Researcher: The target is a DUF5783 family protein from Halomicroarcula laminariae, possibly just one domain of it, and the binder is a nanobody. Residues are numbered sequentially along each chain, with no antibody scheme.

Target: MTDFDPEQFEDKYANYFPQLQKAYQQAFEVMNDRYDSELVHAIDQQILNESEPFYDDDQGFYVELPESPVDRLTAIIVDDEKLSTVLEEYVGQIETELHDIFGVER

Starting nanobody: QVQLVESGGGLVQPGGSLRLSCAASGFILSKFPMNWYRQVPGQGLEWVTSILIKGRTNYADSVKGRFTVSRDNPKSTVSLQMNSLKPEDTGVYYCMAVNLSAVSFLHWGQGTQVTVSS

Computed backbone of the complex, before any changes:
Amino acid sequence: MTDFDPEQFEDKYANYFPQLQKAYQQAFEVMNDRYDSELVHAIDQQILNESEPFYDDDQGFYVELPESPVDRLTAIIVDDEKLSTVLEEYVGQIETELHDIFGVER
Amino acid sequence: QVQLVESGGGLVQPGGSLRLSCAASGFILSKFPMNWYRQVPGQGLEWVTSILIKGRTNYADSVKGRFTVSRDNPKSTVSLQMNSLKPEDTGVYYCMAVNLSAVSFLHWGQGTQVTVSS
């Protein structure tokens, strides 16, 4: 059996929950080193708490955010454009960690 | 504050049935996959079942065919129907909303005790 099976990802929270948690935790650590800790914590707790990782054979891993993600941040005041930039980078970091943890190139 | 409260446990004879309930407050339950776990005395937590956002269910082999998980979005509850109970089903049952936040904020409740004994 391979480390990653796309069919088993259809039940990702039963089959891969620890790996998903690790991907999010590792991305948090990278972002927390790079940006203000209060901002990174707020993004994690107020936006990423409703996010969902997916896998597609053509795209690889990707993360869907909840609707109106910028509007969900209330724990800290930050410029919307800065928030959007940091959030995009954070999502990209999660996707990178997912590819690394599951051993999938792209 | 987000809370999950489990209920419906009790003492039941082998072969009996129980229906557990998990009530959610402080968040919209229908937006999250929900898991049930159980803690057997002297062992760690064992995953029992999942119900996904769109209603797909999955079960541990030890409970397949005996347990049925369901969700009632108007009532903000998830239920676990447990039939043909066995002594090895004894344990404290917990529900959990699946949340991938690096700093977890969804709390486990106290759980609900299920005891299967003659």
């Amino acid at each position: 059996m391979t480390d990653f099976d796309p069919e088993q990802f259809e039940d990702k929270y039963a089959n891969y929950f620890p790996q998903l948690q690790k991907a999010y935790q590792q991305a948090f650590e990278v972002m927390n080193d790079r940006y203000d800790s209060e901002l990174v914590h707020a993004i994690d707790q107020q936006i990423l708490n409703e996010s969902e990782p997916f896998y597609d054979d053509d795209q690889g891993f990707y993360v869907e955010l909840p609707e109106s993600p910028v509007d969900r941040l209330t724990a800290i005041i930050v410029d919307d454009e800065k928030l959007s930039t940091v959030l995009e980078e954070y999502v990209g970091q999660i996707e990178t960690e997912l590819h690394d943890i599951f051993g999938v190139e792209r | 504050q987000v809370q999950l409260v489990e209920s419906g446990g009790g003492l039941v004879q082998p072969g009996g049935s129980l229906r557990l309930s998990c009530a959610a407050s402080g968040f919209i339950l229908s937006k999250f996959p929900m898991n049930w776990y159980r803690q057997v005395p002297g062992q760690g937590l064992e995953w029992v079942t999942s119900i996904l956002i769109k209603g797909r269910t999955n079960y541990a082999d030890s409970v397949k065919g005996r347990f049925t998980v369901s969700r009632d979005n108007p009532k903000s509850t998830v239920s676990l129907q447990m039939n043909s109970l066995k002594p090895e089903d004894t344990g404290v049952y917990y529900c959990m909303a699946v949340n991938l936040s690096a700093v977890s904020f969804l709390h486990w409740g106290q759980g609900t005790q299920v005891t299967v004994s003659s």

What does the site look like?

Modeller: It is largely helical, with aromatic target residues such as Y13, F17, Y24 and F28 alongside polar ones such as D44, N49 and E50. Strand residues, including E52 and F54, and loop residues L65 and P66 complete it. All the structures and interface effects here are computed, not measured. The starting nanobody, our first incumbent, has no reliable placement on the target.

Researcher: Take L100->F in the nanobody's CDR3, where the leucine has no contacts we can trust. Does the mutant gain or lose affinity?

Modeller: Neither; predicted affinity is conserved. The nanobody still doesn't settle anywhere, so this says little about which side chain the position prefers. The incumbent stays.

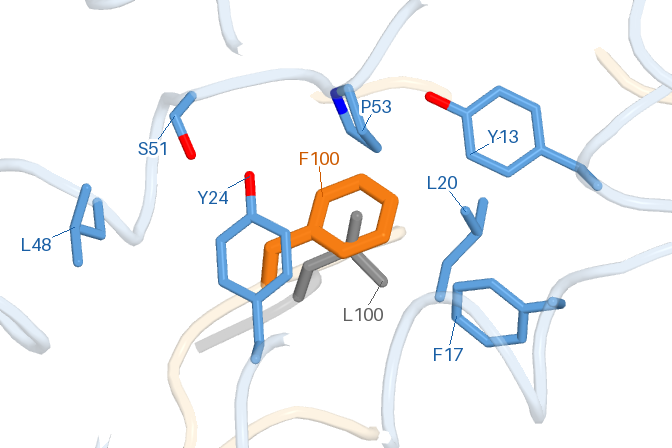
L100->F near target Y13, F17 and Y24, with the old side chain gray, the new one orange and target residues blue. Only one of the repeated predictions is pictured each time, with dashes for its possible hydrogen bonds; only those that persist from model to model count as bonds in the text.

Researcher: V103 in CDR3 also lacks defined partners. What does V103->R do to affinity?

Modeller: Leaves it about where it is, in the prediction. Adding a long, charged side chain leaves the placement just as uncertain, and valine stays.

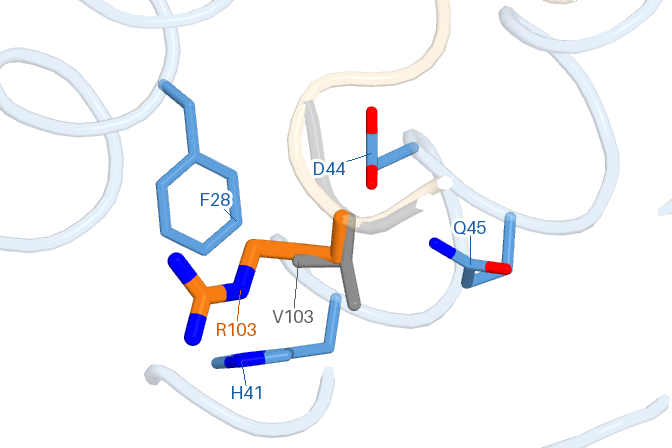
V103->R with target F28, H41, D44 and Q45.

Researcher: What would you expect from N99->Q, at another CDR3 residue with no dependable contacts?

Modeller: Probably much stronger binding. The nanobody now takes a definite position, with Q99 against the target's N49. Glutamine keeps the amide and adds one methylene, so the extra reach may let the loop seat itself, though one contact hardly explains so large a change. This mutant becomes the incumbent.

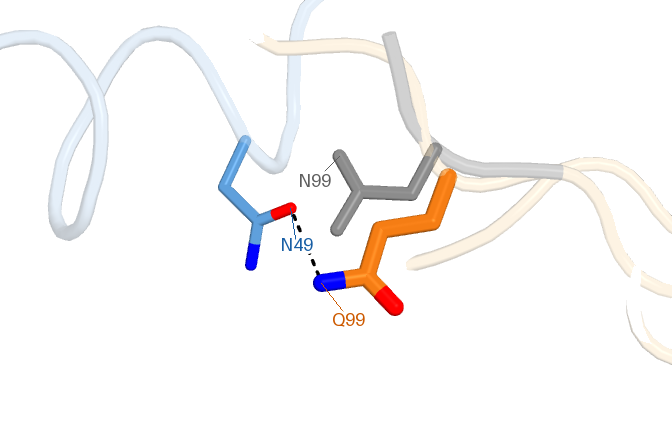
N99->Q with target N49.

Researcher: In that incumbent, L106 of CDR3 rests on the target's F17. How does L106->V look for binding?

Modeller: Poor; predicted binding deteriorates. Valine still meets F17, and the nanobody's V98 now reaches it too. The shorter, beta-branched side chain presumably covers the ring less well than leucine, so we keep L106.

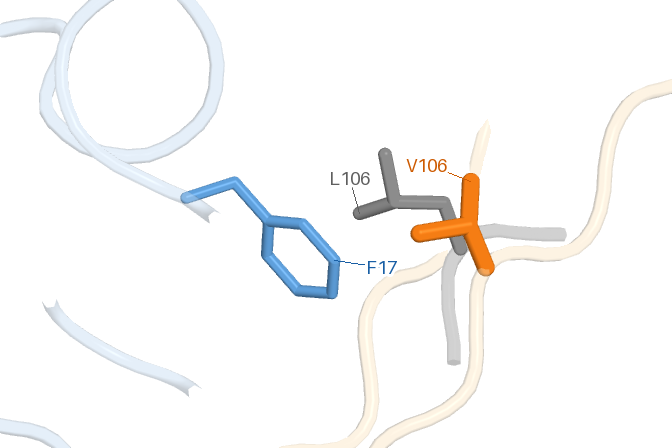
L106->V with target F17.

Researcher: S101 in CDR3 only grazes target Y24, Q25 and D44. Does S101->R gain or lose affinity?

Modeller: It loses a great deal of predicted affinity. Arginine forms a salt bridge with D44 and lies against target Q45 and N49, but the nanobody's P33 loses contact with target E52. I infer that accommodating the bulk shifts the binder, at a cost the salt bridge cannot repay. Serine stays.

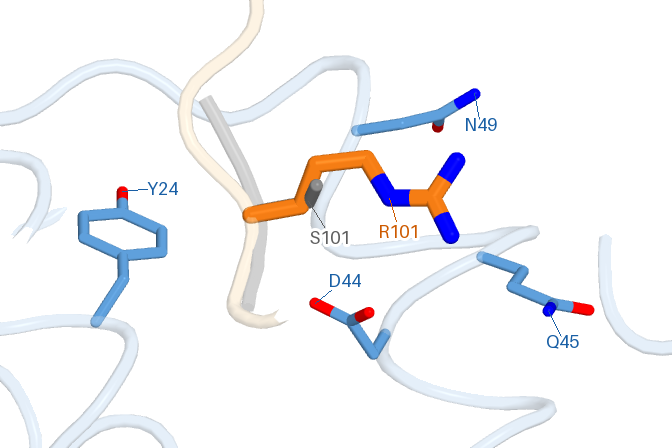
S101->R with target Y24, D44, Q45 and N49.

Researcher: P33 in CDR1 sits against target Y13 and E52. What does P33->S do to affinity?

Modeller: Raises it, by the prediction. Serine keeps the Y13 contact and hydrogen-bonds to E52. Elsewhere, the nanobody's V98 gains contact with target F17 and its S101 with N49, while its K31 loses a salt bridge to E50. Proline has no donor to offer a carboxylate, so the new hydrogen bond and a small resettling plausibly outweigh that loss. The incumbent now carries N99->Q + P33->S.

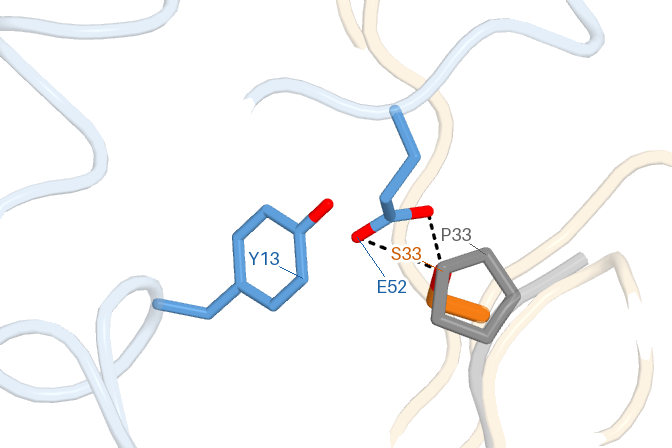
P33->S with target Y13 and E52.

Researcher: With S101 now against the target's N49, what would you expect S101->F to do?

Modeller: Probably weaken binding severely. The model no longer finds a trustworthy arrangement for the complex. Arginine and phenylalanine differ chemically but are both large, which suggests that this position has little room. We retain serine.

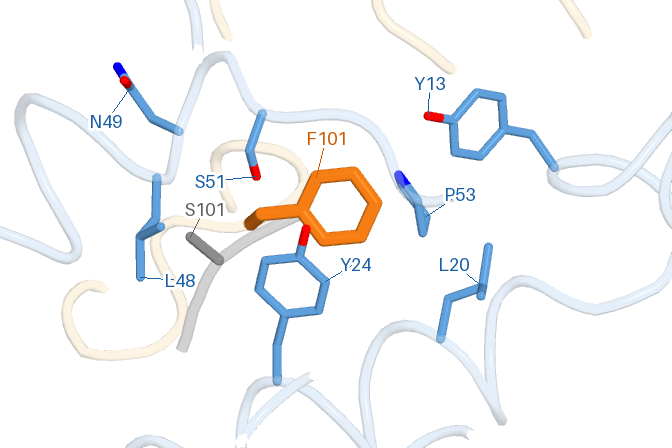
S101->F with target Y13, Y24, L48 and N49 among the surrounding residues.

Researcher: A102 in CDR3 touches target F28 and makes a backbone hydrogen bond to D44. How does A102->S look?

Modeller: Unremarkable, with predicted binding unchanged. Serine preserves both interactions and adds another hydrogen bond to D44. That bond may only repay the cost of taking the hydroxyl out of water. Alanine remains.

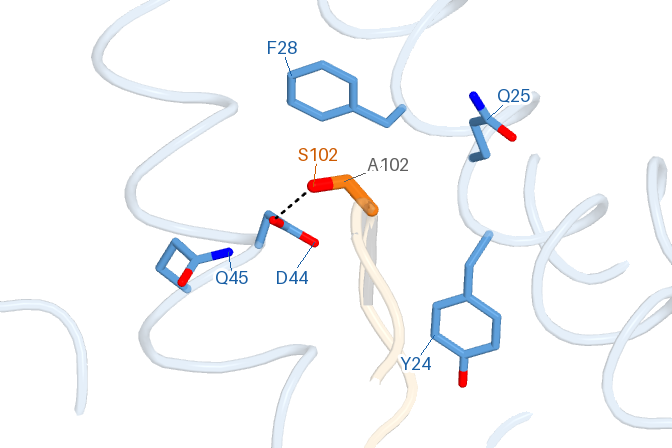
A102->S with target Y24, Q25, F28, D44 and Q45.

Researcher: S104, also in CDR3, lies against target F17 and Q21. Does S104->N gain or lose affinity?

Modeller: It loses affinity in the model. Asparagine touches Q21 and hydrogen-bonds to it, but gives up F17. A close fit beside that ring seems worth more than the added polar bond, so serine stays.

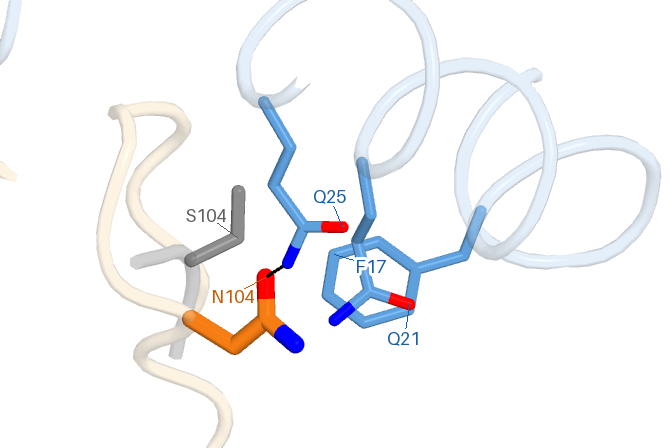
S104->N with target F17, Q21 and Q25.

Researcher: Back to the nanobody's Q99, which leans on target N49. What does Q99->R do to affinity?

Modeller: Reduces it, as predicted here. Arginine also touches N49, so the contacts don't explain the drop. Given the asparagine result, this spot may want a neutral amide of just glutamine's length. We keep Q99.

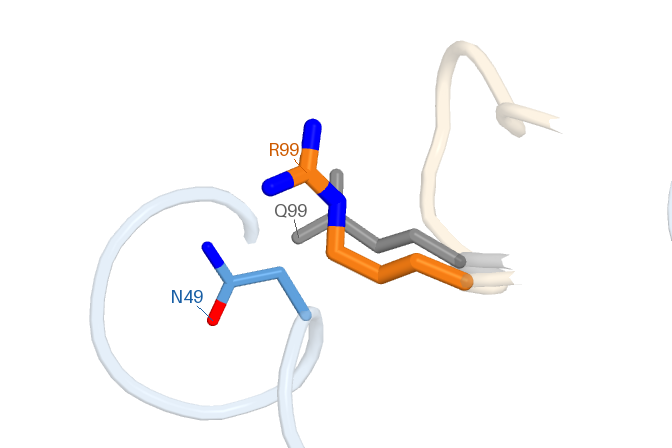
Q99->R with target N49.

Researcher: V98 in CDR3 contacts both Y13 and F17 of the target. What would you expect from V98->P?

Modeller: Probably weaker binding. Proline keeps only Y13, which the nanobody's M96 and L106 now touch as well. In CDR2, L52 loses target E52, I53 loses E50, and K54 loses its hydrogen bond to the L65 backbone. The nanobody's K31 also comes close to the like-charged target R72. Proline's constrained backbone likely reshapes CDR3 and tilts the whole binder. Valine stays.

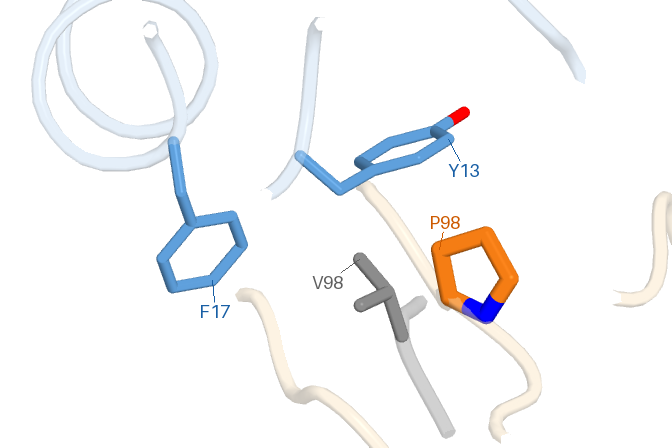
V98->P with target Y13 and F17.

Researcher: K31 in CDR1 rests against the target's E50. How does K31->Y look?

Modeller: Poor; modelled binding deteriorates. Tyrosine still touches E50, but the nanobody's S101 parts from target N49. Even without a salt bridge, a flexible, positive side chain may suit this acidic neighbor better than a rigid ring. Lysine is retained.

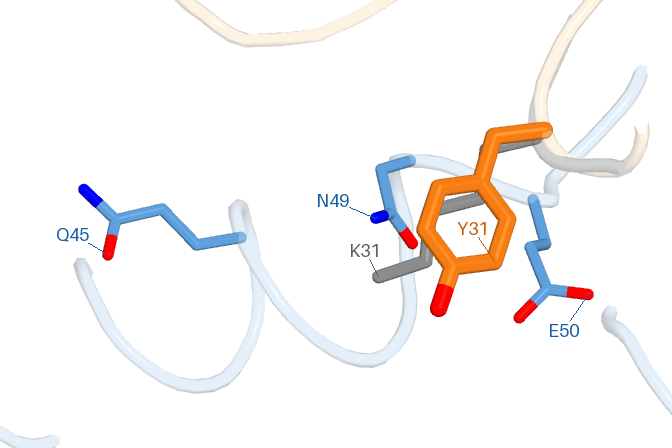
K31->Y with target Q45, N49 and E50.

Researcher: F105 in CDR3 just brushes the target's F17. Does F105->Q gain or lose affinity?

Modeller: It gains predicted affinity. Glutamine makes the same marginal contact, so no new interaction accounts for this. Perhaps a polar residue suits a position that the target leaves mostly uncovered. The incumbent becomes N99->Q + P33->S + F105->Q.

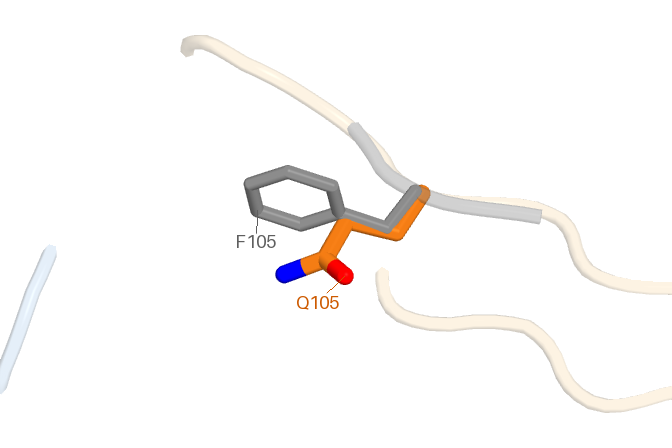
F105->Q, with no target residue close enough to be drawn.

Researcher: The nanobody's V98 still sits against target Y13 and F17. What does V98->I do to affinity?

Modeller: Leaves it alone, computationally. Isoleucine meets both rings. Unlike proline, it keeps valine's branching and backbone freedom, and its extra carbon apparently adds little. The incumbent keeps valine.

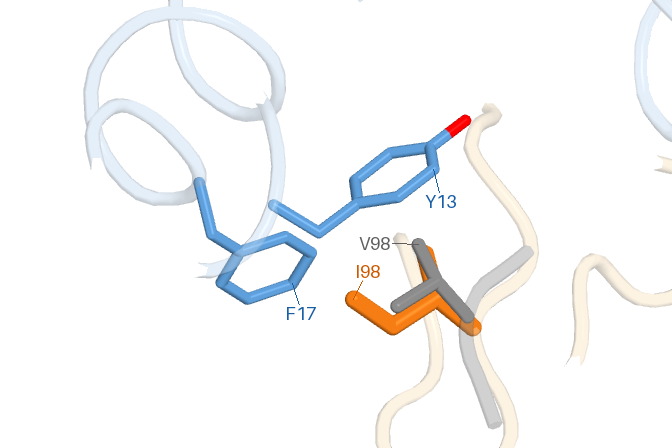
V98->I with target Y13 and F17.

Researcher: K54 in CDR2 hydrogen-bonds to the backbone of target L65 and touches P66. What would you expect from K54->H?

Modeller: Probably no real change in binding. Histidine hydrogen-bonds instead to target E64 and the E50 backbone, and lies against S51, E64, L65 and P66. It has more partners, but seems to be trading one adequate arrangement for another. Lysine stays.

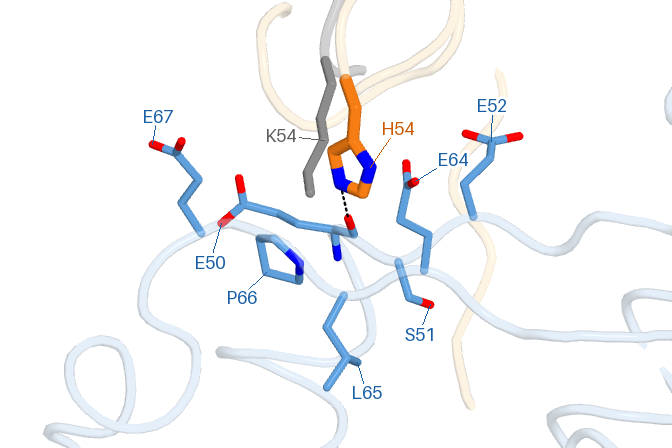
K54->H with target E50, S51, E64, L65 and P66 among its neighbors.

Researcher: The nanobody's Q105 has only that glancing contact with target F17. How does Q105->R look?

Modeller: Unremarkable; predicted binding holds level. Arginine makes no lasting contact with the target, which fits a position that faces solvent and accepts either polar residue. Glutamine remains.

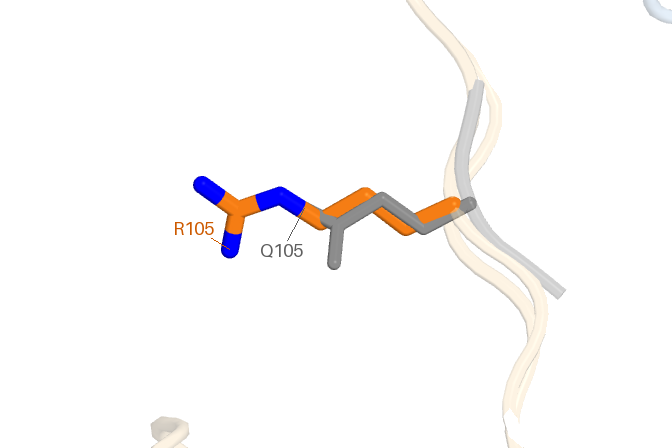
Q105->R, with no target residue near enough to show.

Researcher: Which design comes out best overall?

Modeller: The one carrying P33->S + N99->Q + F105->Q. It is predicted to bind far better than the start, and its modelled interface is confident.

Final nanobody: QVQLVESGGGLVQPGGSLRLSCAASGFILSKFSMNWYRQVPGQGLEWVTSILIKGRTNYADSVKGRFTVSRDNPKSTVSLQMNSLKPEDTGVYYCMAVQLSAVSQLHWGQGTQVTVSS

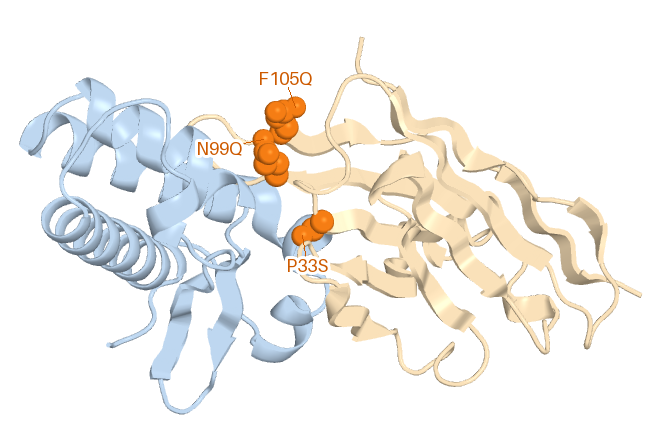
The whole final complex, with the target pale blue, the nanobody pale orange and the side chains that differ from the start as orange spheres.

Researcher: So what does this target want from a binder?

Modeller: The predictions favor a CDR3 that fits closely over the target's aromatic patch. The nanobody's L100 lies among target Y13, F17, L20, Y24 and P53, while V98, S104 and L106 gather around F17. That suggests valine or isoleucine at 98 and leucine at 106. Small residues are favored nearby: serine at 101 and 104, and alanine or serine at 102, beside target F28 and D44.

The polar contacts appear to depend on fit. The predictions favor glutamine at 99, which in the final design hydrogen-bonds to the target's N49 backbone, serine at 33 for target E52, and lysine at 31 beside E50. Position 54 accepts lysine or histidine, and 105 does better polar than aromatic. Other support comes from positions that no mutation probes: L52, I53 and R56 of CDR2 along target E50, E52 and F54, framework Y37 at target A14, and framework W47 at E10 and D11.

The predictions disfavor bulk at 101, proline at 98, asparagine or arginine at 99, tyrosine at 31, and replacements at 104 or 106 that seem to loosen the fit on F17. An added hydrogen bond or salt bridge is no guarantee of better predicted binding, especially when existing contacts are lost to make it.